The target here is ThiS, the thiamine biosynthesis protein from Bacteria, a small sulfur carrier in the pathway that makes vitamin B1. The binder is an antibody Fv, so it has one heavy-chain and one light-chain variable domain. Every structure, contact, gain and loss discussed below is a computational estimate; nothing has been measured, and whether any of these designs really binds is unknown.

Target sequence: MKVRVLKLGHAAKEVEVGAGTTVEEALQASGIEQDGYSVTVNGVGANLSASTREGDVIALVPKVEGGN

Starting antibody, heavy-chain then light-chain: VH: QVQLVQSGAEVKKPGASVKVSCKASGYTFSDFVISWVRQAPGQGIEWMGWINAEDGDTNYAQKVQGRVTMTTDRSTSTAYMDLRSLRSDDTAVYYCARQIKVRYGDDLIIYGMSVWGQGTTVTVSS VL: DVVMTQSPLSLPVTLGQPASISCRSSQSLVDSEGNNELNWFQQRPGQSPRRLIYKASNRSSGVPDRFSGSGSGTDFTLKISRVEAEDVGFYYCMQDLQEPFTFGGGTKVEIK

Numbering runs sequentially along each chain, so it won't match the usual antibody schemes. The modelled site on the target has three parts. One is a strand and loop running from Glu16 through Gly18, Ala19, Gly20 and Thr21, where there is a lot of exposed backbone and very little side chain. Next comes a helix with Glu24, Glu25, Leu27, Gln28 and Ala29. Beyond it are loops that include Gly31, Glu33, Gln34, Asp35, Leu48 and Ser49. The surface is rich in acid, with Lys13 and Lys63 as basic spots near its edges. In the starting model, the heavy-chain covers the glycine-rich loop and one side of the helix, while the light-chain covers the rest of the helix and the loops beyond. Each trial below is compared with the parent sequence, meaning the best design at that point.

The first trial is heavy-chain Ser114Arg, in CDR-H3. Relative to the parent sequence, Ser114Arg is predicted to make the binder a much poorer binder of the target. The serine hydrogen-bonds to target Glu25. An arginine might look attractive beside an acid, but the model no longer places the new side chain reliably, so there are no new contacts to compare. A likely reason is size: arginine is far bulkier than serine, and heavy-chain Arg98 already forms a salt bridge with Glu25. The parent sequence stays as it was.

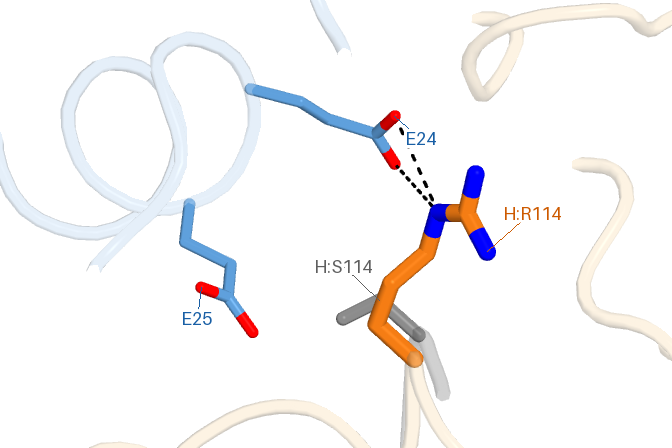
Close-up of heavy-chain Ser114Arg, with the old side chain in gray, the new one in orange, and target residues Glu24 and Glu25 in blue. In every panel, a dashed line is a polar contact in that particular model; the text goes by what most predictions agree on, which may be fewer bonds.

The second trial is heavy-chain Arg103Tyr, also in CDR-H3. With Arg103Tyr, predicted binding holds roughly steady. In this parent, Arg103 only grazes target Glu16, and the tyrosine does the same, so there is probably little at this position to lose. Elsewhere, heavy-chain Tyr27 stops packing on Gly20 and Arg98 loses its hydrogen bond to the Gly20 backbone, yet the overall prediction hardly moves. The edit is not carried forward.

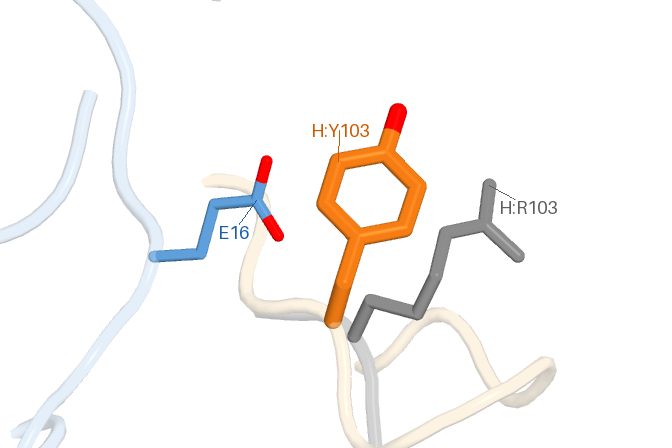
Close-up of heavy-chain Arg103Tyr with target residue Glu16.

The third trial pairs two light-chain edits, Tyr54Phe in the framework and Ser60Ala in CDR-L2. Now, when it comes to Tyr54Phe with Ser60Ala, binding to the target is predicted to get better. Tyr54 packs on target Glu24 and Gln28 and hydrogen-bonds to Gln34; Phe54 gives up that hydrogen bond but keeps the packing and adds Leu27. Ser60 hydrogen-bonds to Glu24, while Ala60 makes only slight contact with Glu24 and Leu48. Light-chain Asp96 also gains a hydrogen bond to Gln28. A nonpolar ring plausibly suits Leu27, but the edits came together, so neither can claim the gain. Both go into the new parent sequence.

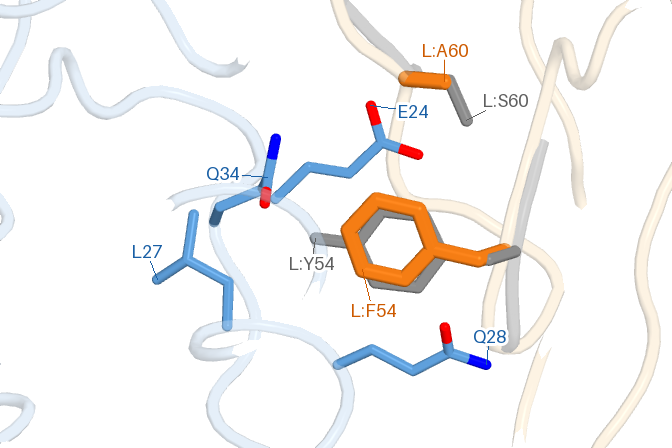
Close-up of light-chain Tyr54Phe and Ser60Ala with target residues Glu24, Leu27, Gln28 and Gln34.

The fourth trial combines heavy-chain Val102Leu and Arg103Tyr, neighbours in CDR-H3. The variant with Val102Leu and Arg103Tyr is predicted to associate with the target less readily than the parent sequence. Leu102 still packs on target Ala29, as Val102 did, and residue 103 still makes only marginal contact with Glu16. The visible losses lie elsewhere: the heavy-chain Tyr104 hydrogen bond to the Ala29 backbone, light-chain Phe54 packing on Leu27, and the light-chain Asp96 hydrogen bond to Gln28. This trial can't say which edit is responsible. The parent sequence is kept.

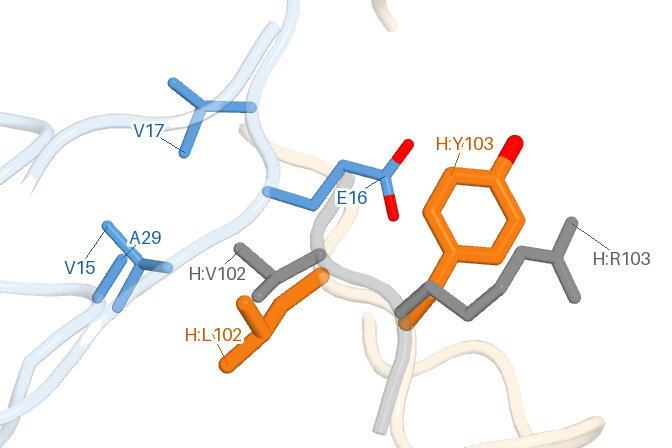
Close-up of heavy-chain Val102Leu and Arg103Tyr with target residues Val15, Glu16, Val17 and Ala29.

The fifth trial is heavy-chain Phe32Gly, in CDR-H1. Phe32Gly is predicted to hurt binding, and by a large margin. Phe32 packs across target Gly18, Ala19 and Thr21. Glycine has no side chain to cover that loop, and the model can't place the edited residue with any confidence. The likely reason is simply the loss of the aromatic surface. The phenylalanine stays.

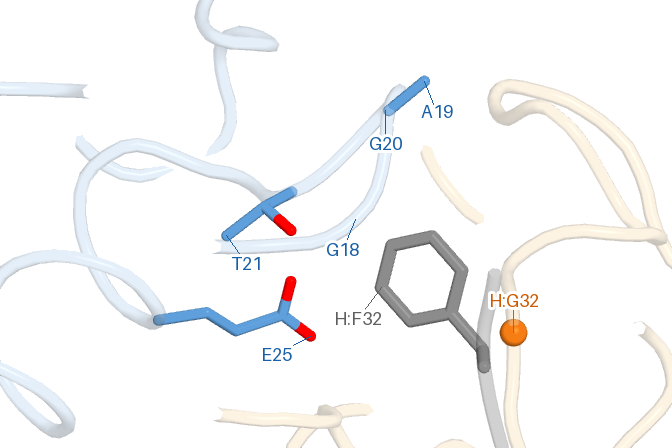
Close-up of heavy-chain Phe32Gly with target residues Gly18, Ala19, Gly20, Thr21 and Glu25.

The sixth trial is heavy-chain Val102Ile. Relative to the parent sequence, Val102Ile is predicted to make the binder a poorer binder of the target. The edited residue keeps its packing on Ala29, so its own contact doesn't explain the drop. The model does lose two hydrogen bonds nearby, from heavy-chain Tyr104 to the Ala29 backbone and from light-chain Asp96 to Gln28, but whether they are the cause is open. The valine stays in the parent sequence.

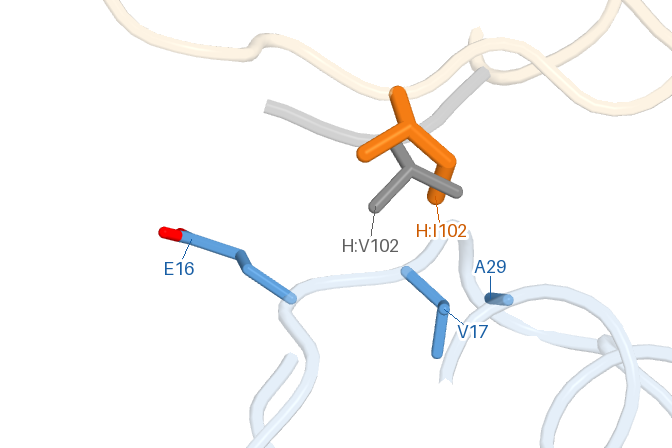
Close-up of heavy-chain Val102Ile with target residues Glu16, Val17 and Ala29.

The seventh trial is light-chain Phe101Trp, in CDR-L3. With Phe101Trp, predicted binding improves. Neither the phenylalanine nor the tryptophan holds any steady contact with the target. The one listed change is on the other chain, where heavy-chain Arg103 now packs on target Glu16. Any benefit would have to be indirect, and the contacts don't show how it arises. Trp101 joins the parent sequence.

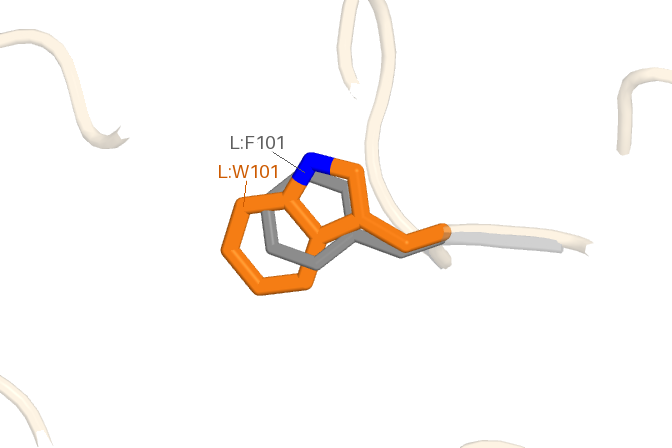
Close-up of light-chain Phe101Trp, where no target residue is close enough to be drawn.

The eighth trial brings back heavy-chain Arg103Tyr in this new background. Now, when it comes to Arg103Tyr, binding to the target is predicted to get worse. Here Arg103 has a real role, packing on Glu16 and sharing a backbone-to-backbone hydrogen bond with it. Tyr103 loses both and is left with marginal contact, and light-chain Lys55 also drops a hydrogen bond to the Gln28 backbone. A positive side chain should suit an acidic neighbour better than a neutral one, which would also fit the earlier flat result, when the arginine was barely engaged. Arg103 stays.

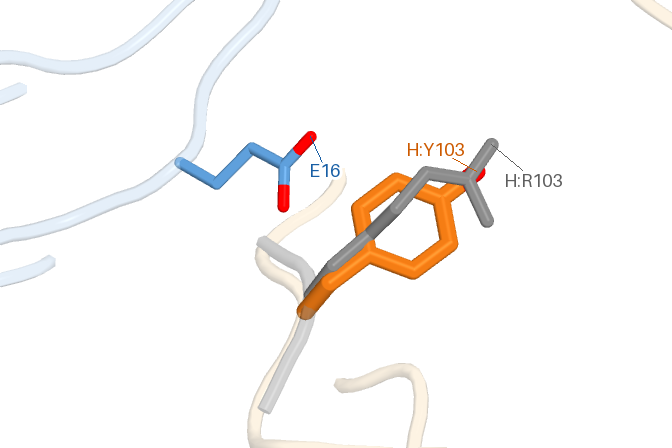
Close-up of heavy-chain Arg103Tyr with target residue Glu16.

The ninth trial is heavy-chain Ser114Asn. The Ser114Asn variant is predicted to associate with the target less readily than the parent sequence. Asparagine keeps both the hydrogen bond to Glu25 and the packing on it. What goes missing is the heavy-chain Arg98 hydrogen bond to the Gly20 backbone and light-chain Phe54 packing on Leu27. Asparagine is larger than serine, so a spot with little spare room is a reasonable guess, and it agrees with the bigger drop predicted for arginine. Ser114 is retained.

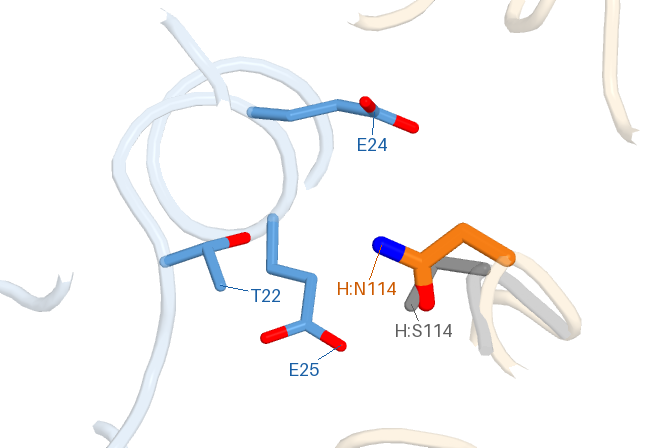
Close-up of heavy-chain Ser114Asn with target residues Thr22, Glu24 and Glu25.

The tenth trial is heavy-chain Tyr111Leu, in CDR-H3. Tyr111Leu is predicted to help binding. That is a surprise from the contacts alone, because Tyr111 packs on target Gln28 and Leu111 scarcely reaches it. The contacts don't explain the gain; at most, they suggest that the tyrosine's packing was not worth much. Leu111 is carried forward.

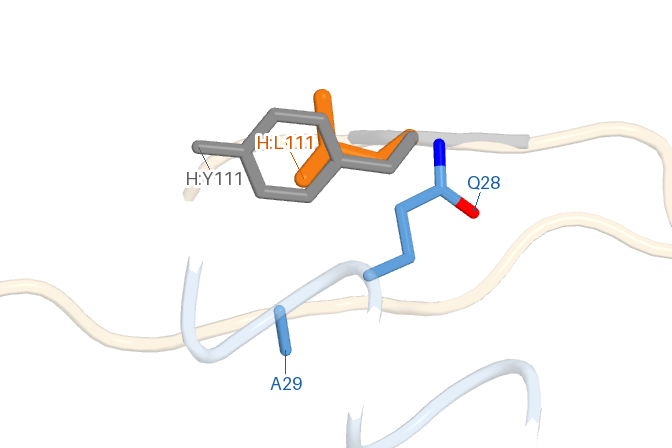
Close-up of heavy-chain Tyr111Leu with target residues Gln28 and Ala29.

The eleventh trial pairs two light-chain edits, Asn35Tyr in CDR-L1 and Ala60Ser, which restores the original serine in CDR-L2. Relative to the parent sequence, Asn35Tyr with Ala60Ser is predicted to make the binder a poorer binder of the target. Both edited residues gain contact: Tyr35 packs on Gly31, where Asn35 had only brushed it, and Ser60 recovers its hydrogen bond to Glu24. Meanwhile heavy-chain Ser114 stops packing on Glu25 and light-chain Phe54 stops packing on Leu27. The lesson is that added local contacts don't guarantee a better prediction, though the two edits can't be separated. Neither is kept.

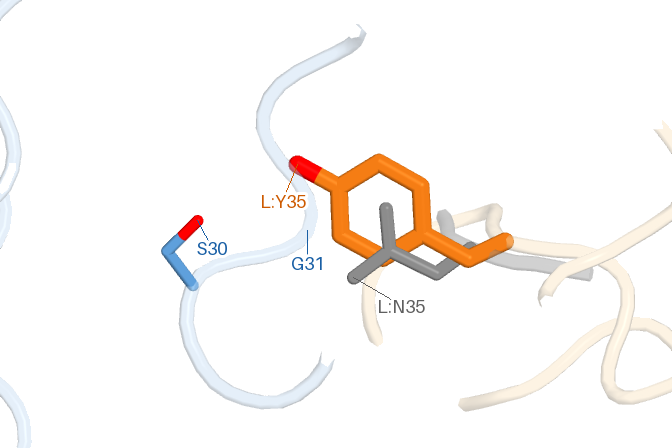
Close-up of light-chain Asn35Tyr with target residues Ser30 and Gly31.

The twelfth trial is heavy-chain Arg103Tyr once more, now with Leu111 in place. With Arg103Tyr, predicted binding weakens. This time the tyrosine keeps the backbone hydrogen bond and the packing on Glu16, but it can't replace the arginine's salt bridge. Heavy-chain Thr28 also loses its backbone hydrogen bond with Ala19, and Arg98 its hydrogen bond to the Gly20 backbone. The missing positive charge is a plausible part of the cost. Arg103 remains.

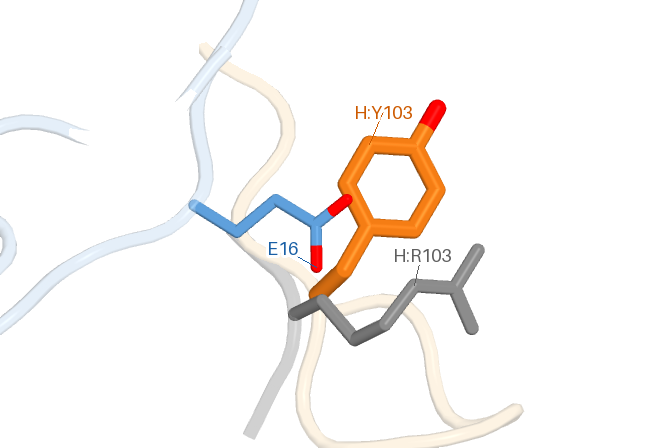
Close-up of heavy-chain Arg103Tyr with target residue Glu16.

The thirteenth trial is heavy-chain Phe32Asn. Now, when it comes to Phe32Asn, binding to the target is predicted to get worse. Asn32 still packs on Gly18 and gains a hydrogen bond to Thr21, but it gives up the packing on Ala19 and Thr21. New hydrogen bonds appear from heavy-chain Ser30 to the Ala19 backbone and between the backbones of Lys101 and Gly18, while Tyr27 loses Gly20 and Thr28 loses its contacts with Ala19. A small polar side chain probably can't stand in for the broad aromatic ring. Phe32 stays.

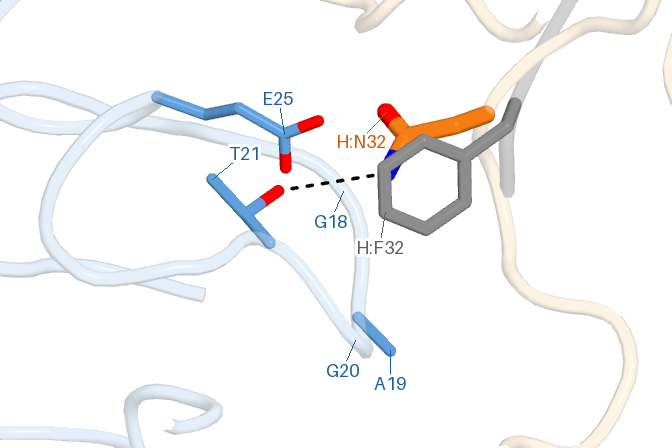
Close-up of heavy-chain Phe32Asn with target residues Gly18, Ala19, Gly20, Thr21 and Glu25.

The fourteenth trial is heavy-chain Val102Leu on its own. The Val102Leu variant is predicted to associate with the target about as readily as the parent sequence. Leu102 keeps the packing on Ala29, and heavy-chain Ile100 now joins it there. Against that, Arg103 loses its backbone hydrogen bond with Glu16 and Tyr104 loses its hydrogen bond to the Ala29 backbone. These changes may offset one another. The valine is kept.

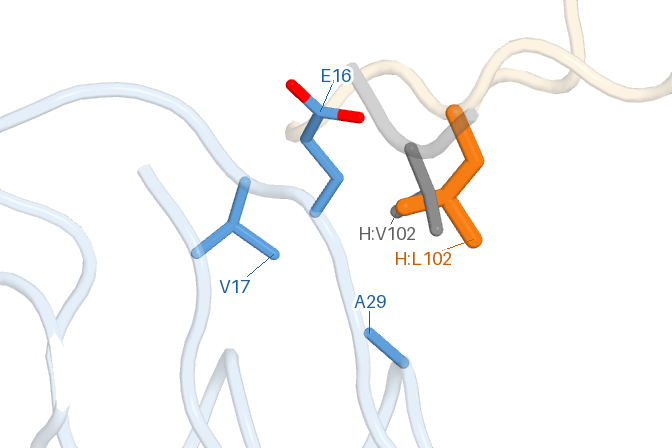
Close-up of heavy-chain Val102Leu with target residues Glu16, Val17 and Ala29.

The fifteenth trial is light-chain Ser57Leu, in CDR-L2. Ser57Leu is predicted to matter little for binding. Ser57 hydrogen-bonds to target Glu33; leucine can't, and it makes only slight contact there. The flat result suggests that this hydrogen bond contributes little in the model. Ser57 stays in the parent sequence.

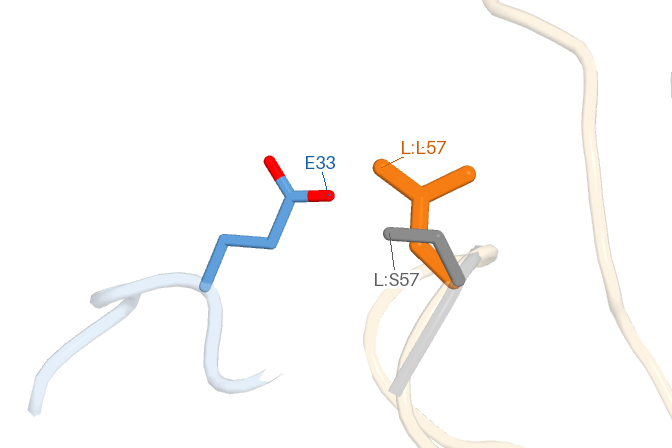
Close-up of light-chain Ser57Leu with target residue Glu33.

The sixteenth trial is heavy-chain Leu108Tyr, in CDR-H3. Relative to the parent sequence, Leu108Tyr is predicted to make the binder a better binder of the target. Neither side chain holds steady contact with the target, and the only listed change is a loss, the Tyr104 hydrogen bond to the Ala29 backbone. The contacts therefore leave the improvement unexplained. Tyr108 enters the parent sequence.

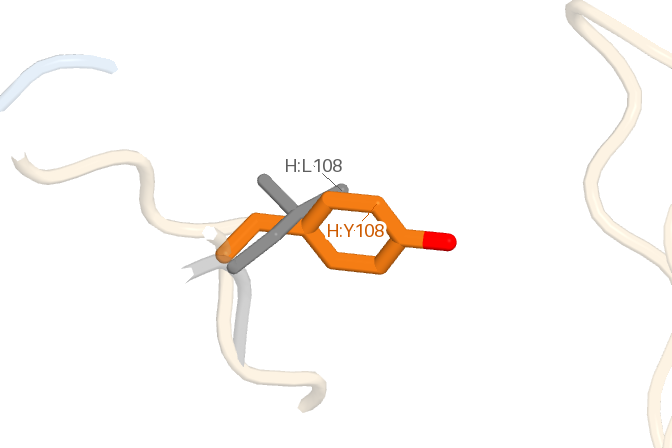
Close-up of heavy-chain Leu108Tyr, where no target residue is close enough to be drawn.

The seventeenth trial combines heavy-chain Thr28Tyr, in CDR-H1, with light-chain Ser57Asn. With Thr28Tyr and Ser57Asn, predicted binding holds about steady. Tyr28 keeps the packing on Ala19 and the backbone-to-backbone hydrogen bond with it, and Asn57 keeps the hydrogen bond to Glu33. Unchanged contacts fit an unchanged prediction, although a paired trial could hide small opposing effects. Neither edit is carried forward.

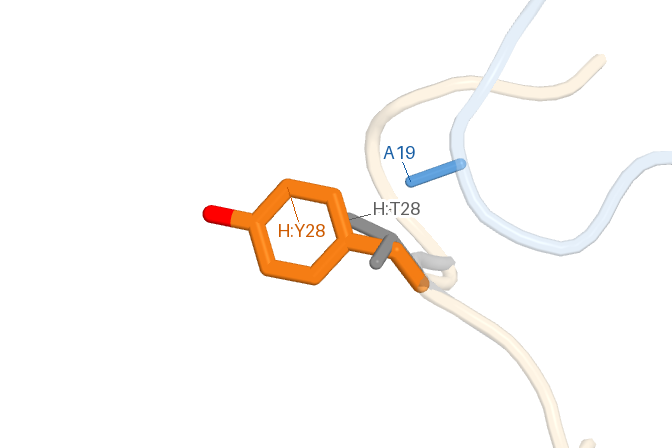
Close-up of heavy-chain Thr28Tyr with target residue Ala19.

That leaves the parent from the sixteenth trial as the best design overall. It carries light-chain Tyr54Phe, Ser60Ala and Phe101Trp plus heavy-chain Tyr111Leu and Leu108Tyr, and it is predicted to be a far better binder than the starting antibody, with a confidently modelled interface.

Final antibody, heavy-chain then light-chain: VH: QVQLVQSGAEVKKPGASVKVSCKASGYTFSDFVISWVRQAPGQGIEWMGWINAEDGDTNYAQKVQGRVTMTTDRSTSTAYMDLRSLRSDDTAVYYCARQIKVRYGDDYIILGMSVWGQGTTVTVSS VL: DVVMTQSPLSLPVTLGQPASISCRSSQSLVDSEGNNELNWFQQRPGQSPRRLIFKASNRASGVPDRFSGSGSGTDFTLKISRVEAEDVGFYYCMQDLQEPWTFGGGTKVEIK

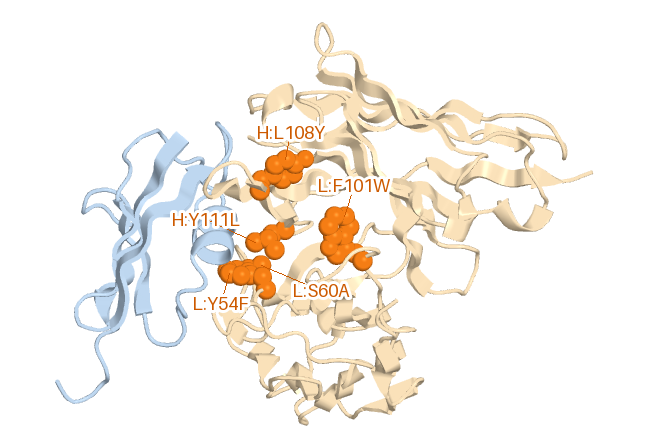
The whole final complex, with the target in pale blue, the binder in pale orange, and the side chains that differ from the start shown as orange spheres.

So what does this target want from a binder? At the Gly18 to Thr21 loop, the predictions favor a broad aromatic at heavy-chain position 32; glycine and asparagine both fall short, glycine badly. Next to Glu25, they favor a small polar residue at heavy-chain 114, and larger replacements are best avoided. By Glu16, they favor keeping the positive charge of heavy-chain Arg103, at least once that arginine is engaged.

Over Ala29, heavy-chain 102 wants a modest aliphatic side chain: valine is the safe choice, leucine alone looks neutral, and isoleucine looks worse for reasons the contacts don't settle. On the light-chain side, phenylalanine at 54 with alanine at 60 is a favorable pair over Glu24, Leu27 and Gln28, but the separate contributions are unknown. Light-chain 57 looks tolerant.

Several modelled contacts were never tested by an edit, and they are sensible to preserve: heavy-chain Arg98 with Glu25, and light-chain Arg51 with Glu24, Glu33 with Lys13, Asn58 with Gln34, and Ser61 with Glu24 and Ser49. Finally, don't judge an edit only by the contacts it adds. Three of the carried-forward edits, at light-chain 101 and heavy-chain 108 and 111, gain no target contact of their own, while the pair that added contacts at light-chain 35 and 60 is predicted to do worse.